Q: How does an antibody hold a largely helical surface where arginines, acidic residues and glutamines lie among greasy leucines? The target is a helix-turn-helix type 11 domain-containing protein from Aquimarina, and the binder is an Fv.

Target: MDCMIKHIKIIERMDQLIRLQATGAPEKFAKRLEISRTKLYRMIKLMRAFNAPIEYDIAIQSYVYTEAVGFSFGFYIRR

Starting design: VH: QVELVQSGAEVKKPGESLKISCKGSGYTFSNYFLGWVRQAPGKGLEWMGIIHPWFNVARYSPSFQGQVTISADKSISTAYLQWSSLKASDTAMYYCARGLRYRSDSVFAYWGQGTLVTVSS VL: DIALTQPASVSGSPGQSITISCTGTSSNIGAGDSVSWYQQHPGKAPKLMIYEVSKRPSGVSNRFSGSKSGNTASLTISGLQAEDEADYYCSSPEKGKILVVFGGGTKLTVL

Computed backbone of the complex, before any changes:
């Protein structure tokens, strides 16, 4: 099993829920992703290390992006 | 090949309920956002809302919040648009559409054929 | 309540270039690079022609190009052909909301 591929998939799912502003609090978010809270925090830290502008919004109980972001894995032809 | 196949046309009376469907094939259904778009006869496109089928989490345009329910059953690769009580003003073509990429929540590259809903007394 | 403004109709002759405008606000068209354009022939589903302002999906002719300046996006069709006769819609997300807004649509007639 390629651990890198599993981590990328988790990040893709995190990105999708953050875009919907529908993560819930950290416990709920981790549960929805089928990972531990400890792993969730490590993954958020990883995304922030790649300059993802992630903040937790207490009023709506969700992680959100504070700026527009693009994220993709793979190679593509630059134009 | 990505394909979205919608349920057939419906002729209804005001006050009746309705649930129309959109079945995806040729891709992993649960990995992509799926949106619903309305087009009244002779009118433009209106974004109704979006769902993520893995999480079964929907978000709605303010114009449609509380008017319809968007849901999905990923086990059969199908999304739904549902009314509890139809109005004549619900007469329109309804499209489902899949995002271009896994993160695409506002760019729709693949469209169903549409479901015509006619509501008249 | 927020709609993107498009001309109701435009026309051109075969071989000409035409441009369709789409004007919004700083909270949608002006907020980022997420403008899309859709083509719709009568009785058919919309087809994505342009995304992220100026990018073309695979299979879309390079006669279609997109640009943006301030709060106005533009779709340009060069080398106009009879099959380009259709309705064209722009779209943009609304900043800070989970909301997509469409323009009112432009009917393109090819003489």
């Amino acid at each position: 099993m390629d651990c890198m591929i599993k981590h990328i998939k988790i990040i893709e799912r995190m990105d999708q829920l953050i875009r919907l502003q529908a993560t819930g609090a950290p416990e709920k978010f981790a549960k929805r992703l089928e990972i531990s809270r400890t792993k969730l925090y490590r993954m958020i830290k990883l995304m922030r290390a790649f300059n993802a502008p992630i903040e937790y919004d207490i009023a709506i109980q969700s992680y959100v992006y504070t700026e527009a972001v693009g994220f993709s894995f793979g190679f593509y032809i630059r134009r | 090949q990505v394909e979205l196949v919608q349920s057939g046309a419906e002729v209804k009376k005001p006050g009746e309920s309705l649930k129309i469907s959109c079945k995806g094939s040729g891709y992993t259904f649960s990995n992509y956002f799926l949106g619903w778009v309305r087009q009244a006869p002779g009118k433009g496109l209106e974004w109704m809302g979006i769902i993520h089928p893995w999480f079964n989490v929907a978000r709605y345009s303010p114009s449609f919040q509380g008017q319809v329910t968007i849901s999905a059953d990923k086990s059969i690769s199908t999304a739904y648009l549902q009314w509890s009580s139809l109005k004549a003003s619900d007469t329109a073509m309804y499209y489902c559409a899949r995002g271009l990429r896994y993160r695409s929540d506002s760019v729709f590259a693949y469209w169903g054929q549409g479901t015509l809903v006619t509501v008249s007394s | 309540d927020i709609a993107l403004t498009q001309p109701a109709s435009v026309s051109g002759s075969p071989g000409q270039s035409i441009t369709i405008s789409c004007t919004g606000t700083s909270s949608n068209i002006g907020a980022g690079d997420s403008v899309s354009w859709y083509q719709q022939h009568p009785g058919k589903a919309p087809k994505l022609m342009i995304y992220e302002v100026s990018k073309r999906p695979s299979g879309v002719s390079n006669r279609f190009s997109g640009s943006k300046s301030g709060n106005t996006a533009s779709l340009t069709i060069s080398g106009l052909q009879a099959e380009d006769e259709a309705d064209y819609y722009c779209s943009s997300p609304e900043k800070g909301k989970i909301l997509v807004v469409f323009g009112g649509g432009t009917k393109l007639t090819v003489l």

A: It has to accommodate charges and hydrogen bonds while covering nonpolar surface. Every structure and outcome here is computed, and none is measured. Numbering runs sequentially along each chain; binder residues carry VH or VL, and all others belong to the target.

Q: Would VH R103D strengthen the binder's grip?

A: Yes, it is predicted to, and it is carried forward. In CDR-H3, the arginine sits close to the similarly charged R19. Aspartate forms a salt bridge there and keeps the hydrogen bond to the F71 backbone. Relief of repulsion probably helps.

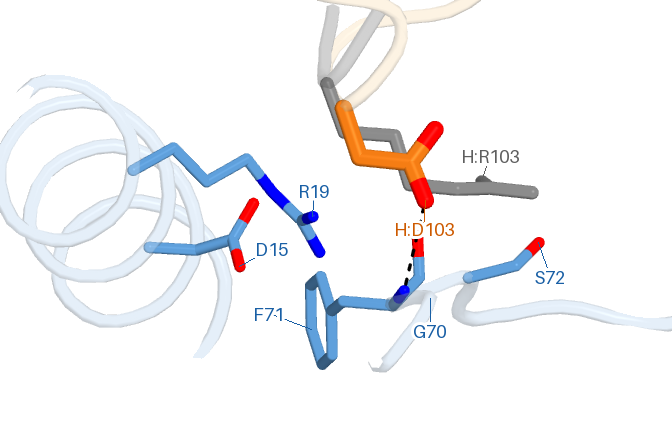
VH R103D near R19 and F71, with the old side chain gray, the new one orange and target residues blue. These views use one predicted model apiece and draw its polar contacts as dashes; some don't hold up in repeat predictions, and the text doesn't count them.

Q: Does VH F55M weaken or strengthen the association?

A: Neither, by prediction, so phenylalanine stays. Its ring in CDR-H2 rests against R13 and L17, while methionine meets Q16 and L17. Another sizeable nonpolar side chain can apparently serve.

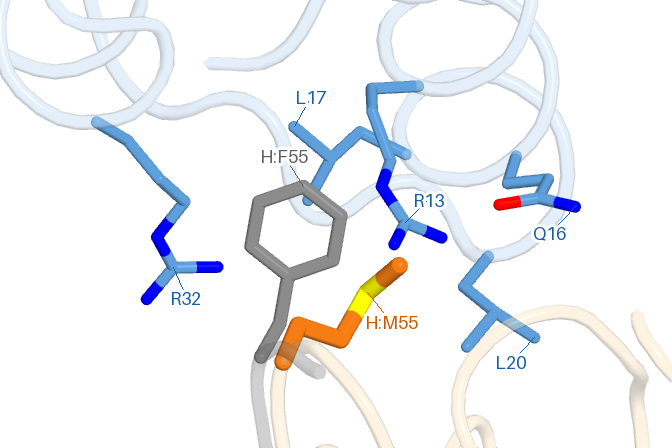
VH F55M near R13, Q16 and L17.

Q: Does VH W54D + VL I98V make this a weaker binder?

A: No, a stronger one is predicted, and both substitutions are kept. VH W54 lies against R13, which the aspartate only grazes. In CDR-L3, valine covers L20 and Q21 as isoleucine does, and the VL G96 backbone gains a hydrogen bond to Q21, though VH N31 loses one to R13. Neither substitution can be credited alone.

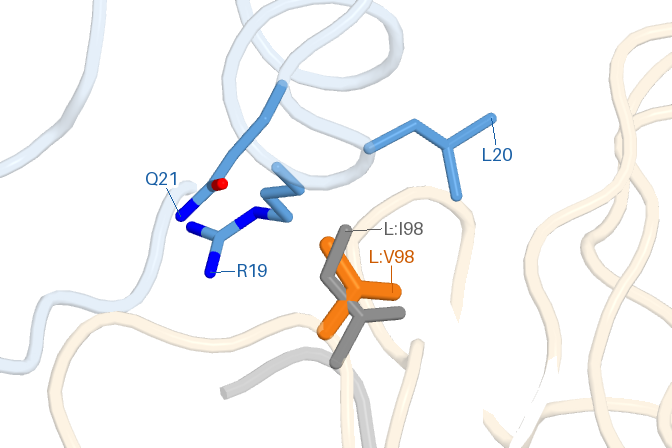
VL I98V near R19, L20 and Q21.

Q: True or false: VH F55H + VH R59E binds less tightly than the best design so far.

A: True, far less tightly in the prediction. No reliable pose emerges, so the new contacts are unknown. The pair replaces a nonpolar ring against R13 and L17, and an arginine that hydrogen-bonds to the L20 and Q21 backbone. Glutamate cannot donate those bonds, but either change could be responsible.

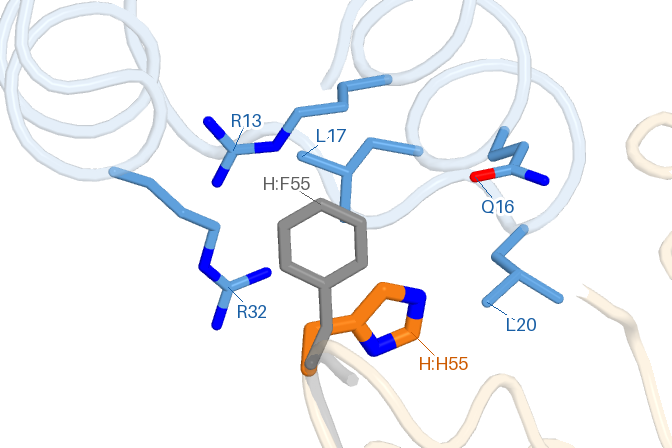
VH F55H laid onto the earlier design's pose, near R13 and L17.

Q: Is VH D54Q + VH D105Q expected to keep, gain or lose binding?

A: It is expected to lose a great deal. VH Q54 remains marginal, and VH Q105 keeps contact with R19 while adding a hydrogen bond to its backbone. However, the backbones of VH N31 and VH Y102 lose their bonds to Q16, and VH Y102 leaves E12. Those losses may outweigh the local gain.

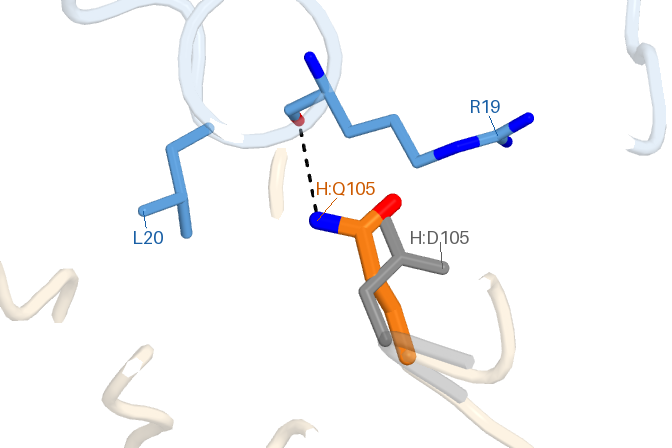
VH D105Q near R19 and L20.

Q: Would VH D103S tighten the grip?

A: No, predicted binding stays roughly level, and aspartate remains. Serine gives up the salt bridge, but bonds to R19 through its own backbone and still hydrogen-bonds to the F71 backbone. This suggests that a negative charge is optional here.

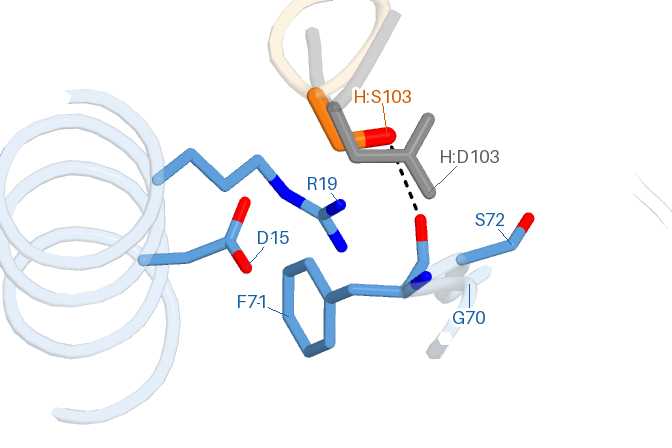
VH D103S near R19 and F71.

Q: Does VH F33L + VH D103I weaken or strengthen the association?

A: It greatly weakens the modelled association. VH F33 in CDR-H1 spans Q16, R19 and L20, whereas leucine reaches only L20. Isoleucine touches Q16 but forfeits the salt bridge to R19 and the bond to F71. Lost coverage and lost polar pairing may both contribute.

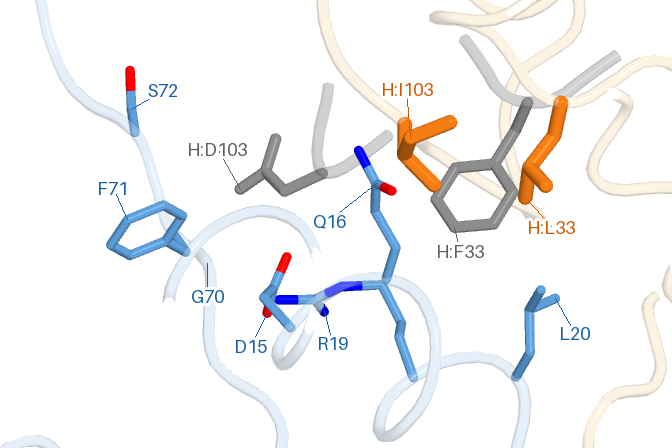
VH F33L + VH D103I near Q16, R19, L20 and F71.

Q: Does VH Y102R + VL K95G make the binder weaker?

A: No, computed binding is about unchanged, and the pair is not adopted. Arginine preserves the tyrosine's contacts with E12 and Q16 and adds a salt bridge to E12. Glycine removes only a faint brush with T66 and E67. The contacts do not explain why the extra bridge brings no net gain.

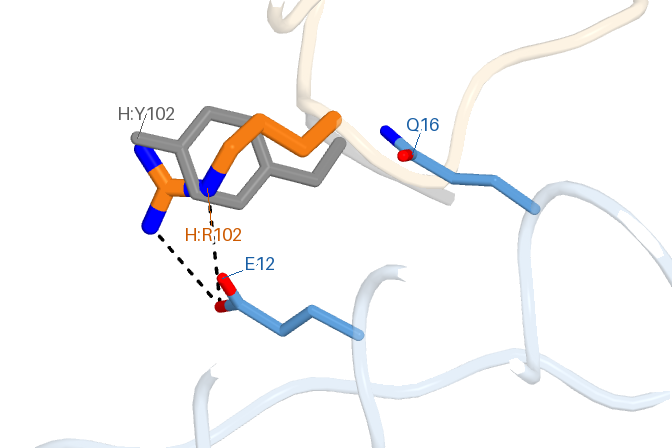
VH Y102R near E12 and Q16.

Q: True or false: VH D103V binds less tightly than the best design so far.

A: True, and the predicted loss is large. Valine lies against D15 and F71, with neither the bridge to R19 nor the bond to the F71 backbone. Since serine is tolerated, the likely trouble is a branched nonpolar group where polar partners need satisfying.

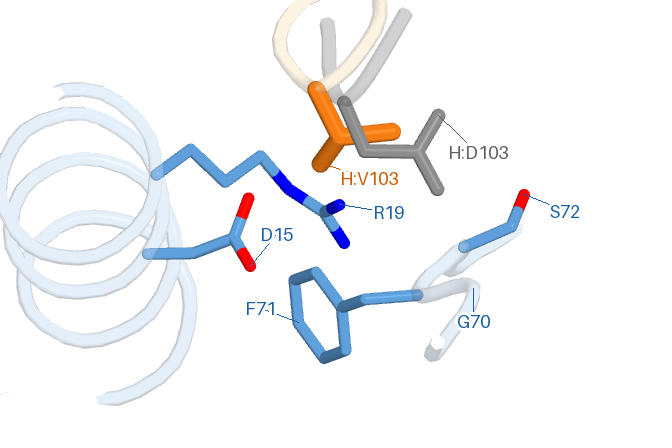
VH D103V near D15, R19 and F71.

Q: Should VH N31S + VH H52S keep, gain or lose binding?

A: It is predicted to gain, and becomes the best design so far. VH S52 touches and hydrogen-bonds to Q16 as histidine does. VH S31 hardly reaches Q16, but the VH S30 backbone takes over the bond to it. Smaller side chains may let the loops settle differently, although several other contacts disappear and the cause remains unclear.

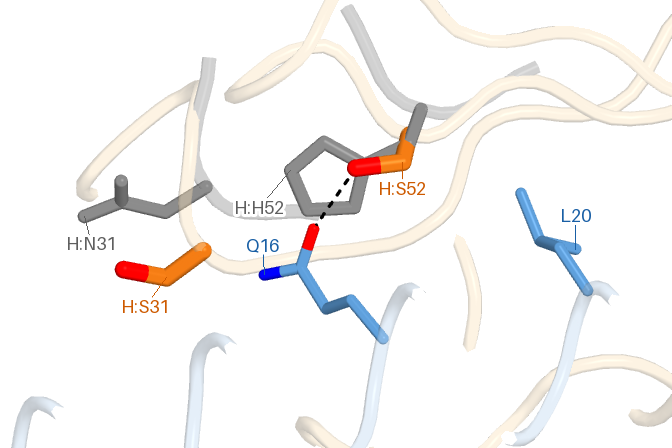
VH N31S + VH H52S near Q16 and L20.

Q: Would VH F33A + VH S52Q strengthen the hold on the target?

A: No, the predicted hold is much weaker. Alanine retains none of the ring's contacts with Q16, R19 and L20. Glutamine still bonds to Q16 and also reaches L20, but VH S30 loses its bond. The missing ring is a plausible cause, though its effect is not isolated.

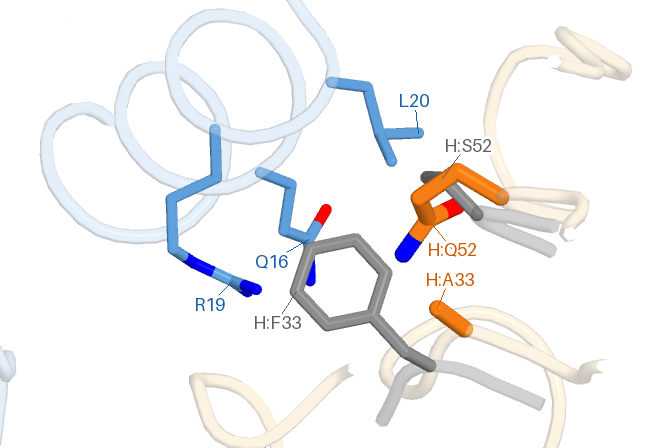
VH F33A + VH S52Q near Q16, R19 and L20.

Q: Does VH D105E + VL V98T weaken or strengthen binding?

A: It weakens predicted binding. Either acid only skims R19. VL V98 sits against L20 and Q21, while threonine merely brushes R19 and L20. Exchanging a methyl group for a hydroxyl may suit that leucine poorly, but the glutamate could also contribute.

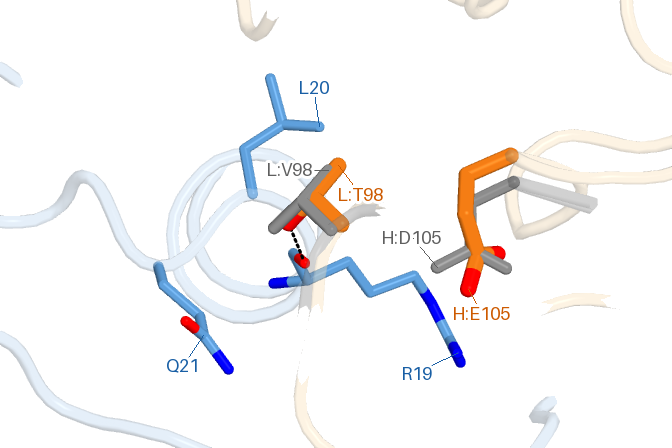
VH D105E + VL V98T near R19, L20 and Q21.

Q: Does VH F55S make this a weaker binder?

A: Yes, far weaker by prediction. Phenylalanine lies against R13, L17 and R32, while serine scarcely reaches the latter two. Given that methionine is tolerated, the position seems to need nonpolar bulk over L17.

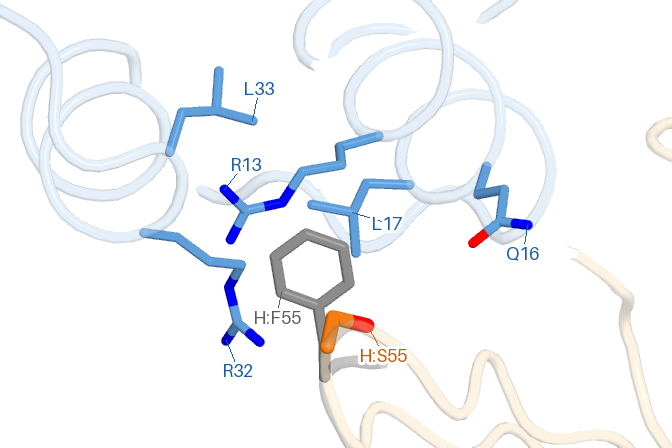
VH F55S near R13, L17 and R32.

Q: True or false: VH I51W binds less tightly than the best design so far.

A: True, with a large computed loss. This CDR-H2 isoleucine only grazes L20, and tryptophan makes no lasting target contact, so direct contacts explain little. The bulky ring may disturb the loop's support.

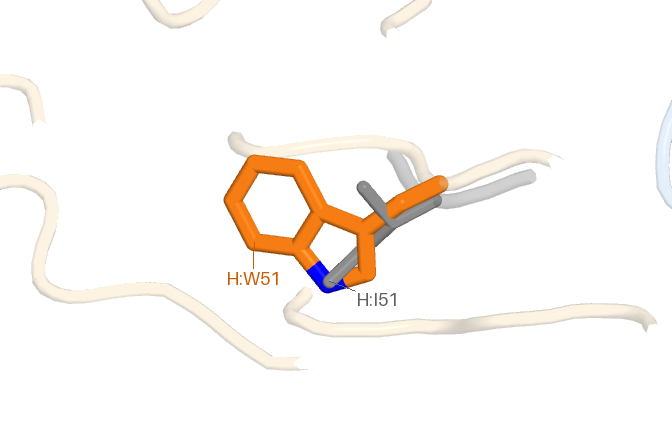
VH I51W, with no target residue close enough to be drawn.

Q: Is VH S52Y + VH D54H likely to keep, gain or lose binding?

A: It is expected to lose heavily. Tyrosine keeps the bond to Q16 and spreads onto R13 and L17. However, VH D54 forms a salt bridge with R13 in the best design so far, which histidine replaces with a hydrogen bond and close contact. VH S30 also loses its bond to Q16. Crowding or lost charge pairing may outweigh the added contacts.

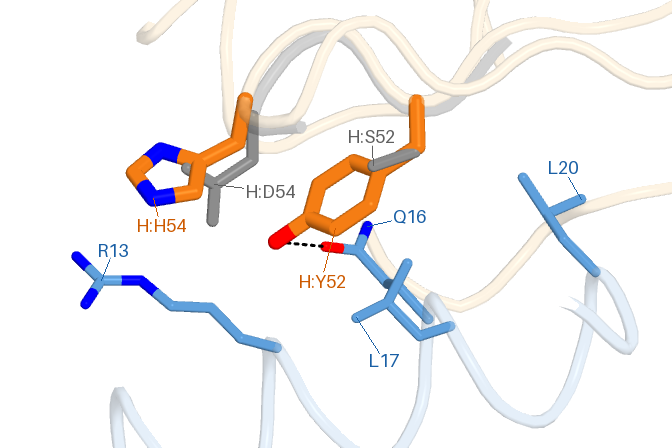
VH S52Y + VH D54H near R13, Q16 and L17.

Q: Which design ranks highest overall?

A: The one carrying VH N31S + VH H52S + VH W54D + VH R103D + VL I98V. Its predicted binding is far better than the starting design's, and its interface is modelled with confidence.

Final design: VH: QVELVQSGAEVKKPGESLKISCKGSGYTFSSYFLGWVRQAPGKGLEWMGIISPDFNVARYSPSFQGQVTISADKSISTAYLQWSSLKASDTAMYYCARGLRYDSDSVFAYWGQGTLVTVSS VL: DIALTQPASVSGSPGQSITISCTGTSSNIGAGDSVSWYQQHPGKAPKLMIYEVSKRPSGVSNRFSGSKSGNTASLTISGLQAEDEADYYCSSPEKGKVLVVFGGGTKLTVL

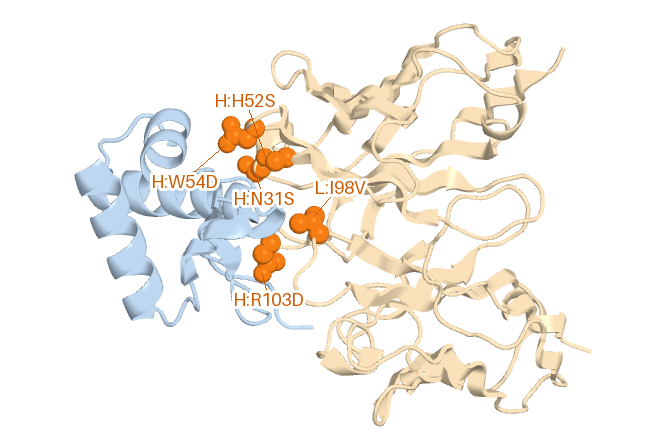
The whole final complex, with the target pale blue, the binder pale orange and side chains that differ from the start as orange spheres.

Q: What does this target want from a binder?

A: The predictions most clearly favor nonpolar bulk at VH 55, phenylalanine or methionine, over L17, and a small polar residue at VH 103, aspartate or serine, bonded to the F71 backbone. The salt bridge to R19 appears dispensable and is absent from the final model.

With less certainty, because the substitutions come in pairs, they favor the VH F33 ring across Q16, R19 and L20, a compact VH S52 bonded to Q16, and an acidic VH D54 beside R13. Around L20 and Q21, they favor the hydrogen-bond donor VH R59 and the small nonpolar VL V98.

They argue against arginine or branched nonpolar residues at VH 103, a small polar residue at VH 55 and tryptophan at VH 51. They also show that an added contact need not improve predicted binding, so each one should be weighed against what is lost elsewhere.